# Varying a minibinder against a DUF5130 family protein

The binder covered a surface of its target, a DUF5130 family protein from Actinomycetes, made up of an exposed strand, two flanking helices and the adjoining loops.

Target sequence: MATSCPRASGSADPVRASPSSRARTATTPRPVAHVAAGELSEADRLSLDRTIRLAEQSCRFEFSVYVGPADGDDTRAWATRLHKRLVVPSRSVLVFVDPARRVTEVVTGGDVRRHLTDAEVELAVLAMSSEFGAGNLLAGLQRGIAMLADHARPQNTLHA

Starting minibinder, 63 residues: MSARERIEAQVRWFRRVLAGMLELQPWEITVEQLRDPDRFYLRLEGSDGGVIYIFARAKPFPQ

A model of the two together, with the target as the first chain:
Amino acid sequence: MATSCPRASGSADPVRASPSSRARTATTPRPVAHVAAGELSEADRLSLDRTIRLAEQSCRFEFSVYVGPADGDDTRAWATRLHKRLVVPSRSVLVFVDPARRVTEVVTGGDVRRHLTDAEVELAVLAMSSEFGAGNLLAGLQRGIAMLADHARPQNTLHA
Amino acid sequence: MSARERIEAQVRWFRRVLAGMLELQPWEITVEQLRDPDRFYLRLEGSDGGVIYIFARAKPFPQ
């Protein structure tokens, strides 16, 4: 599980039964086989769009989703640079998924962090990573976004 | 400039940004229509044949 409890741990992400075969599915012997790891059908894309819309309406923050590679070794830094290019970064959540590397990142803006703790983000990442490991890209994204939106809802902004 | 033209300009801008971050040309990235005009997604085939998606807003969410 890349998401062993200490999330930033560079230690083993040991849970893959056949780690080398993931690289083969990421290199192009079968682009269709990549669908399970990183491709969304038209129906899936419409369903994801609906999920994003509901999440934004529920919590009043923005959600963006990126599925694909990052340039370089520091996936979080790359995802952070992408997040900065969104229309309102301070109010945005970026869900970043690199299926080939099996990396999931969630980048939040400053306004979002007032309503969404690191622990809540980690739980969403764990839930998504579990679904992605099972080959369920759409379900993982939908679950993670729903969890993030639920925790970010204004009702969680109690008197400090 | 109309609201539609502003959205299209933002999509073209973001497409160029993403292309630069991935060391691609902007025409290698396809813009596909979504039901909500304030959001877009870009789809592209990477150099290794993989498919990349980004779903993003072209306009801020209304406060």

At the start, the binder's third strand paired with target Val65 and Val67, and its helix lay against target Trp78, Arg81, Leu82 and Arg85. Its second strand faced the target helix bearing Arg45, Asp49 and Glu56, while its tail reached target Glu62, Val88 and Arg91.

Each trial changed the current lead, the best binder up to that point. All structures and outcomes here were predicted by models, and none was checked by experiment.

## Trial 1: Pro60 and Phe61

Changing proline 60 to leucine and phenylalanine 61 to glutamine weakened the modelled interaction. Pro60 had rested on target Val88, and Phe61 on target Glu56, Gln57, Arg60 and Glu62. The leucine found no steady partner and the glutamine only grazed Val88, suggesting that the tail had lost its anchor.

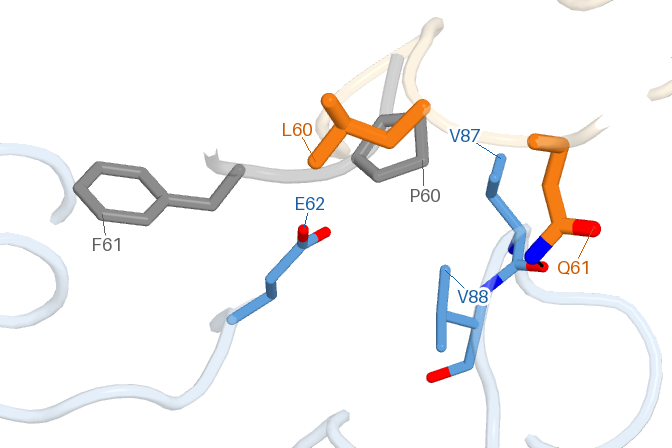
Proline 60 to leucine and phenylalanine 61 to glutamine, overlaid in the new pose, with old side chains gray, new ones orange, and target Glu62, Val87 and Val88 blue. The close-ups each come from a single predicted structure, whose polar contacts are dashed; the text follows the consensus of the predictions, so the two can differ.

## Trial 2: Phe14 and Val51

With phenylalanine 14 changed to glutamate and valine 51 to asparagine, the variant greatly underperformed in silico. Phe14 had sat against target Leu82, Arg85 and Leu86, and Val51 against target Glu39. The variant could not be placed reliably. Putting a charge beside leucines may have been costly, but neither change was tested alone.

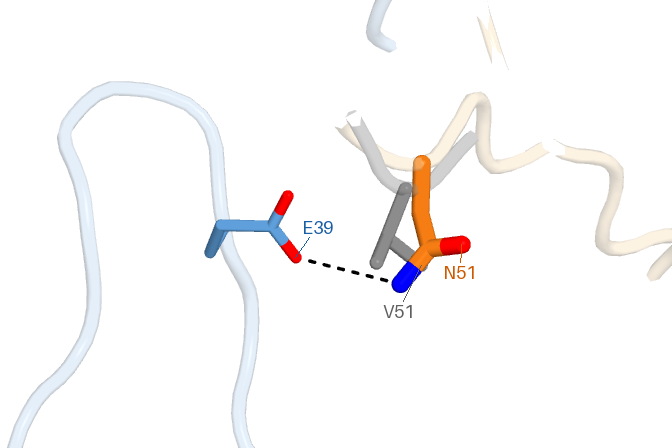
Valine 51 to asparagine, beside target Glu39.

## Trial 3: Trp13

Changing tryptophan 13 to arginine strengthened the modelled interaction, and this variant became the current lead. From the binder's helix, tryptophan had leaned on target Arg85, whereas arginine hydrogen-bonded to that residue's backbone. The bond may have outweighed the cost of bringing two positive charges together.

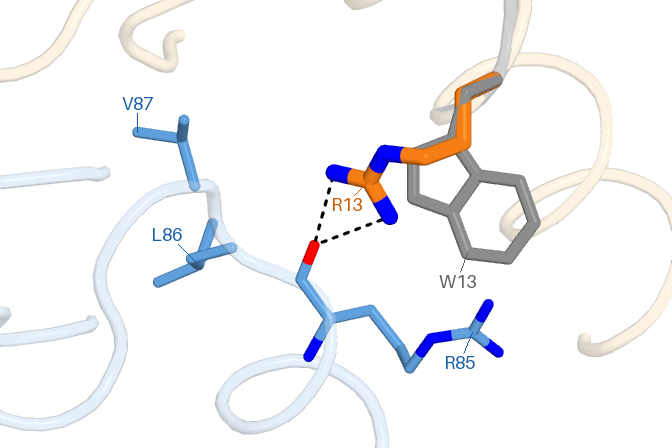
Tryptophan 13 to arginine, overlaid in the new pose, with target Arg85, Leu86 and Val87.

## Trial 4: Met21

The modelled interaction became much weaker on changing methionine 21 to phenylalanine. The ring kept methionine's contacts with target Trp78, Arg81 and Leu82 and added Arg85. However, a backbone hydrogen bond to Trp78 disappeared, as did binder Arg13's bond to Arg85. A rigid ring probably fitted between the helices less well than a flexible chain.

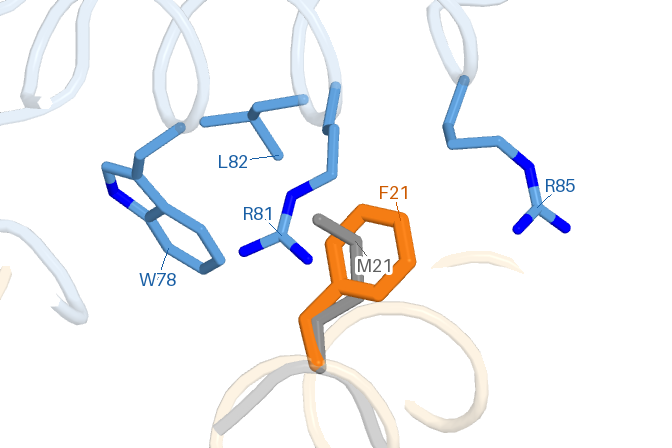
Methionine 21 to phenylalanine, overlaid in the new pose, with target Trp78, Arg81, Leu82 and Arg85.

## Trial 5: Arg16 and Tyr53

A variant changing arginine 16 to glutamate and tyrosine 53 to glutamate outperformed the current lead in silico and replaced it. Position 16, on the helix, had no steady target contact before or after. On the third strand, Glu53 kept tyrosine's hydrogen bonds to the backbones of target Leu40 and Val67 and added one to the backbone of target Glu39, as the binder shifted. Carboxylates readily accept bonds from backbone amides, which could explain the gain, although Glu16 may also have contributed.

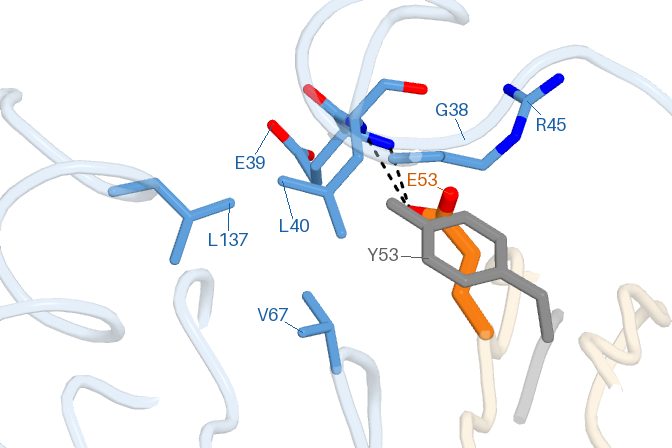
Tyrosine 53 to glutamate, with target Gly38, Glu39, Leu40 and Val67 among its neighbours.

## Trial 6: Leu24

Changing leucine 24 to arginine left the modelled interaction about as strong as before, and the change was not kept. Neither side chain engaged the target steadily from this loop, so the new charge apparently had little to act on.

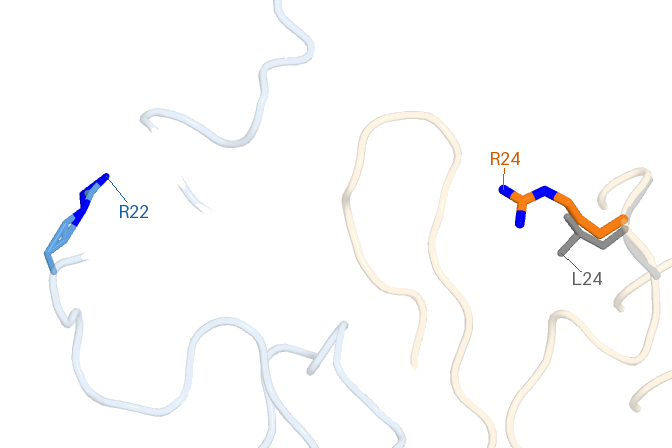
Leucine 24 to arginine, with target Arg22.

## Trial 7: Lys59 and Phe61

The pairing of lysine 59 to arginine with phenylalanine 61 to leucine underperformed in silico. Position 59 only brushed the target in either form. Leu61 kept most of the ring's partners and touched the target's own Phe61, but lost target Gln57, while binder Gln63 stopped resting on target Arg91. The smaller side chain may have seated the tail less well.

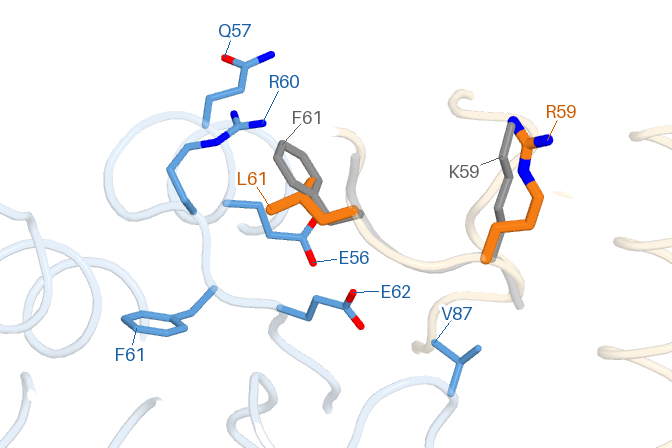
Lysine 59 to arginine and phenylalanine 61 to leucine, with target Glu56, Gln57, Arg60, Phe61, Glu62 and Val87.

## Trial 8: Glu23

Switching glutamate 23 to lysine made little difference in silico, so the current lead stayed. This loop glutamate had initially been near the like-charged target Asp71, but that contact vanished in trial 5. Lysine found no steady partner, and there was presumably no repulsion left to relieve.

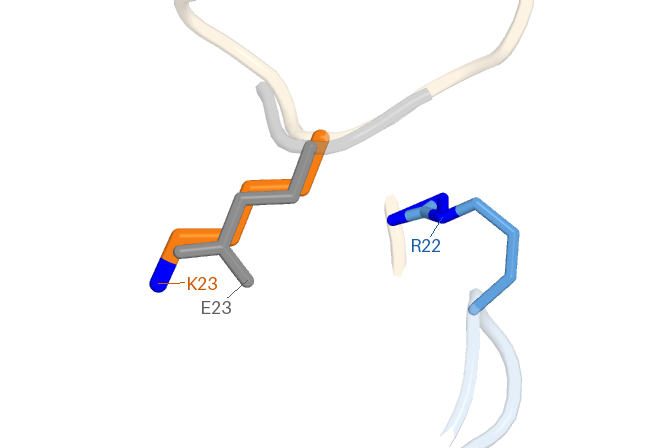
Glutamate 23 to lysine, with target Arg22.

## Trial 9: Arg39 and Phe61

Changing arginine 39 to asparagine and phenylalanine 61 to leucine made the modelled interaction far weaker. Arg39 had formed salt bridges with target Asp49 and Glu56, which a short, neutral asparagine could not reproduce. No dependable binding arrangement emerged. Since Leu61 also featured in the milder setback of trial 7, losing those bridges probably added to the damage.

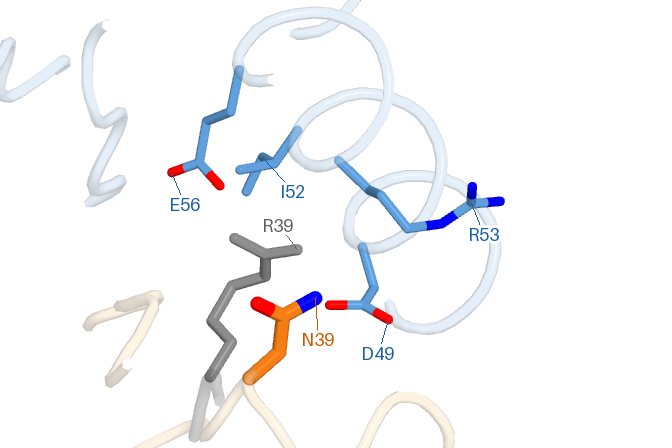
Arginine 39 to asparagine, laid onto the earlier pose, with target Asp49, Ile52, Arg53 and Glu56.

## Trial 10: Asp48 and Phe55

After changes of aspartate 48 to serine and phenylalanine 55 to valine, the variant roughly matched the current lead in silico and was not adopted. Ser48 lightly touched target Pro69. Val55 preserved backbone pairing with target Val65 but gave up the ring's packing against target Leu40, Arg45, Leu48, Ile52 and Val65. The contacts did not explain why this cost so little.

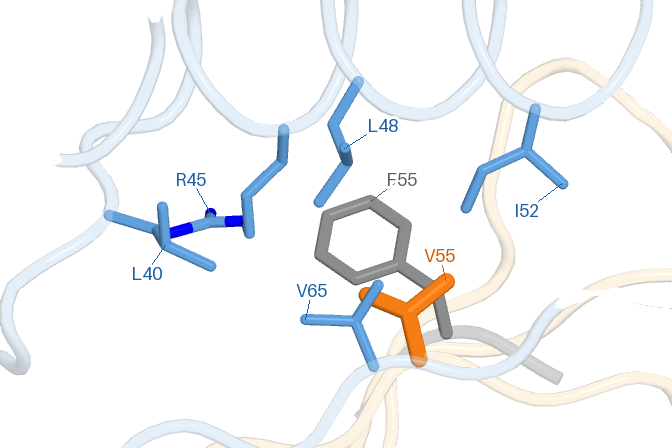
Phenylalanine 55 to valine, with target Leu40, Arg45, Leu48, Ile52 and Val65.

## Trial 11: Phe55 and Arg57

Together, phenylalanine 55 to isoleucine and arginine 57 to tryptophan weakened the modelled interaction. Ile55 retained strand pairing and contact with target Leu48. Trp57 hydrogen-bonded to target Glu62 but lacked arginine's salt bridge to target Glu56. The binder shifted, and its tail lost contact with target Glu56, Gln57 and Val88. Given the tolerance of valine in trial 10, position 57 was the likelier cause.

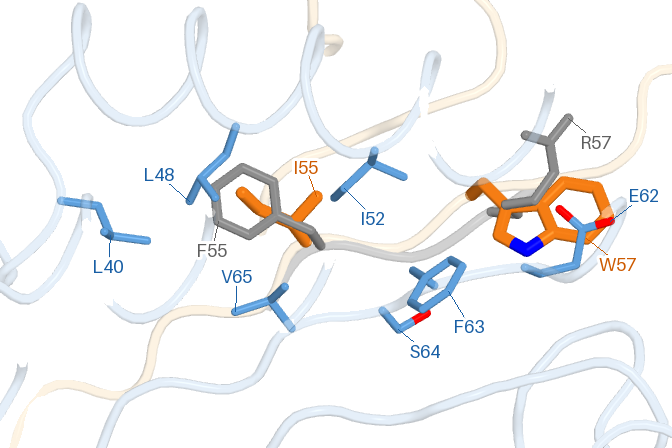
Phenylalanine 55 to isoleucine and arginine 57 to tryptophan, with target residues including Leu48, Ile52, Glu62 and Val65.

## Trial 12: Leu24

The modelled interaction was essentially unchanged by leucine 24 to tryptophan, which was not carried forward. Even this large ring made no lasting target contact. Elsewhere, binder Met21 gained target Pro69 and binder Glu53 lost target Leu40, with no evident net effect.

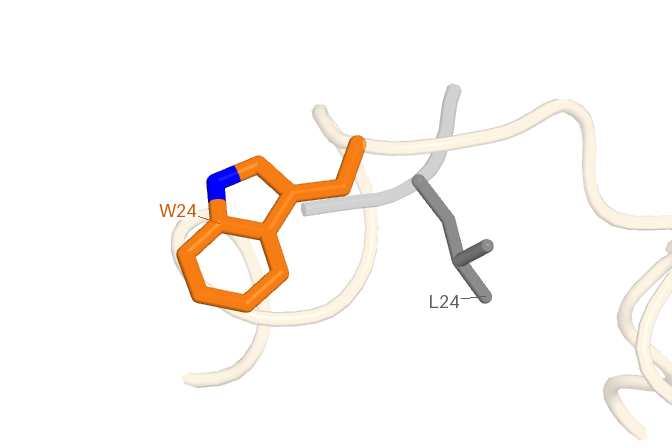
Leucine 24 to tryptophan, overlaid in the new pose, with no target residue near enough to show.

## Trial 13: Arg39

Changing arginine 39 to isoleucine gave a variant that underperformed in silico. Isoleucine still touched target Ile52, but the salt bridges to target Asp49 and Glu56 were gone. This lone change suggested that hydrophobic contact could not substitute for a positive charge opposite those acids.

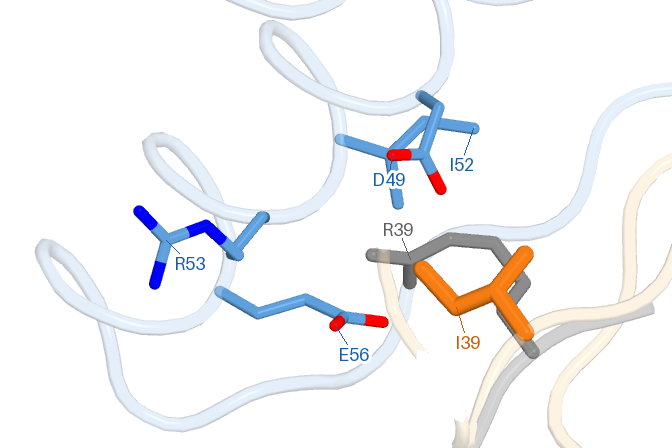
Arginine 39 to isoleucine, with target Asp49, Ile52, Arg53 and Glu56.

## Trial 14: Phe61

A weaker modelled interaction followed the change of phenylalanine 61 to glutamate. The new residue kept none of phenylalanine's contacts, and binder Pro60 and Gln63 lost their holds on target Val88 and Arg91, respectively. An acid was probably ill suited to a site bordered by target Glu56 and Glu62.

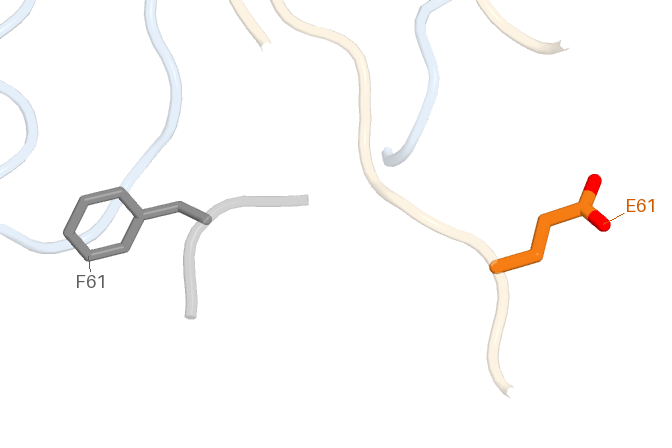
Phenylalanine 61 to glutamate, overlaid in the new pose, with no target residue within drawing range.

## Trial 15: Arg43 and Pro60

Combining arginine 43 to threonine with proline 60 to leucine produced a variant that underperformed by a wide margin in silico. Arg43 had lain against target Val35 and Ala37 and bonded to the backbone of Ala36, while Pro60 had met target Val87 and Val88. Neither replacement held a contact, the binder shifted, and its Phe61 lost most of its packing. Loosening two separate sites may explain the size of the drop.

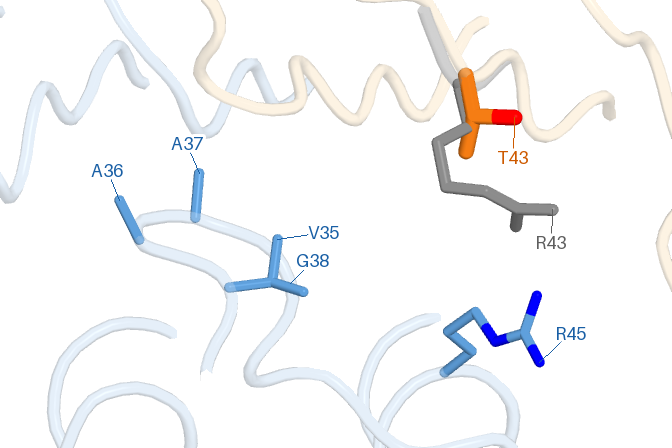
Arginine 43 to threonine, with target Val35, Ala36, Ala37, Gly38 and Arg45.

## Trial 16: Leu24

Changing leucine 24 to isoleucine had little effect in silico, and the current lead was retained. Like arginine and tryptophan before it, isoleucine formed no steady target contact, consistent with a position outside the interface.

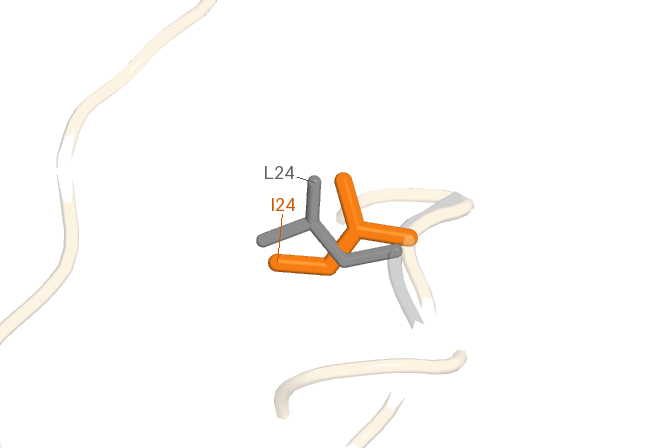
Leucine 24 to isoleucine, overlaid in the new pose, with no target residue close enough to appear.

## Trial 17: Asp36 and Glu53

The modelled interaction weakened when aspartate 36 was changed to leucine and glutamate 53 to phenylalanine. Position 36 traded a backbone hydrogen bond to target Asp49 for contact with target Arg53. Binder Phe53 lay against target Leu40, Val67 and Leu137 in a shifted pose, but could not make glutamate's bonds to the backbones of target Glu39 and Leu40. The added packing apparently did not repay the lost hydrogen bonds.

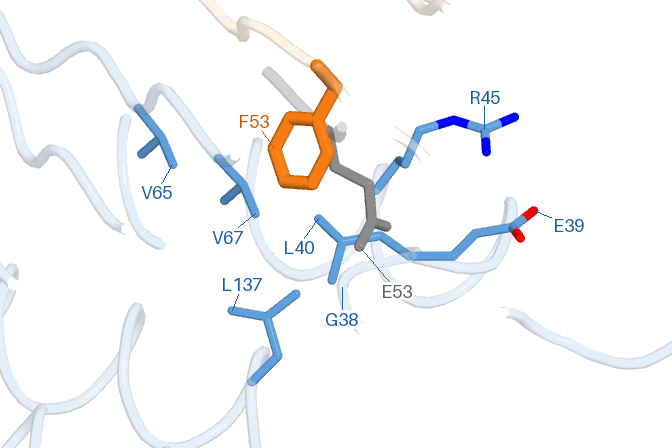
Glutamate 53 to phenylalanine, with target residues including Glu39, Leu40, Val67 and Leu137.

## Trial 18: Glu53 and Phe55

With glutamate 53 changed to methionine and phenylalanine 55 to histidine, the design underperformed in silico. Both residues maintained strand pairing. Met53 lost the bonds to the backbones of target Glu39 and Leu40, while His55 bonded to target Asp49 but left target Leu40 and Leu48. This echoed trial 17, although neither trial isolated position 53.

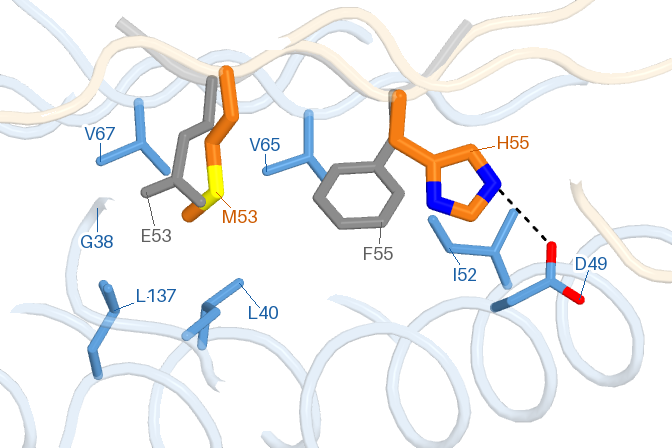
Glutamate 53 to methionine and phenylalanine 55 to histidine, with target residues including Leu40, Asp49, Ile52, Val65 and Val67.

## Trial 19: Arg39

Changing arginine 39 to phenylalanine weakened the modelled interaction. The ring settled against target Ile52 and Arg53 but offered no charge to target Asp49 and Glu56, and binder Phe55 lost touch with target Ile52. As with isoleucine, the missing salt bridges were the simplest explanation.

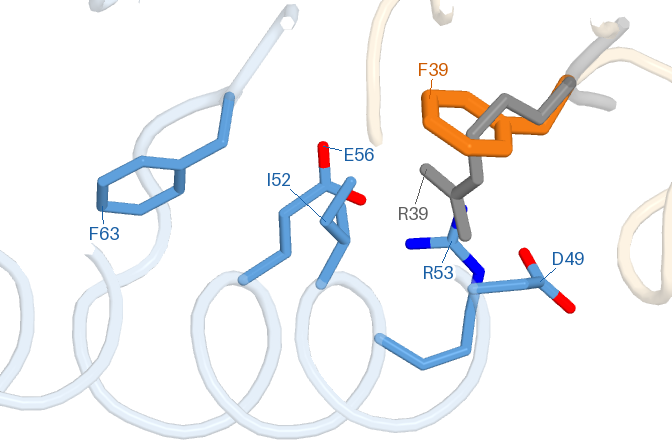
Arginine 39 to phenylalanine, with target Asp49, Ile52, Arg53, Glu56 and Phe63.

## The best design and what this target wanted

The best design was the variant from trial 5, which far outperformed the start in silico. It carried tryptophan 13 to arginine, arginine 16 to glutamate and tyrosine 53 to glutamate.

Final sequence: MSARERIEAQVRRFREVLAGMLELQPWEITVEQLRDPDRFYLRLEGSDGGVIEIFARAKPFPQ

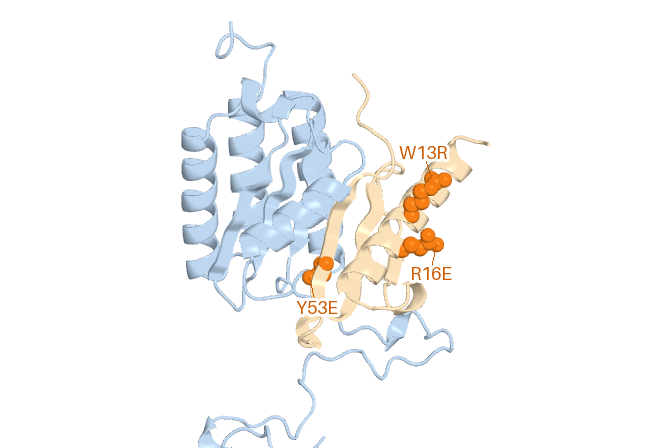
The final complex, with the target pale blue, the binder pale orange, and side chains differing from the start as orange spheres.

The predictions favored a binder strand paired with target Val65 and Val67, supported by well-placed polar groups. Binder Glu53 bonded to the backbone of target Glu39 and Leu40, and binder Arg43 reached the same loop, though both positions were changed only alongside others. Binder Arg39 supplied a long, positive side chain for target Asp49 and Glu56, with binder Arg57 also bridging to Glu56. Arginine was preferred to tryptophan at binder position 13, although its hydrogen bond was not among the final contacts.

For packing, the predictions favored flexible Met21 against target Trp78, Arg81 and Leu82, and aromatic Phe61 in the binder's tail. Paired changes also supported keeping binder Phe14 and Pro60. Binder positions 23 and 24 were permissive, and position 55 accepted valine in the company of Ser48.

The predictions disfavored a neutral residue at binder position 39, phenylalanine at 21, and a smaller or acidic residue at 61. Less directly, they argued against exchanging the hydrogen bonds of Glu53 for hydrophobic bulk.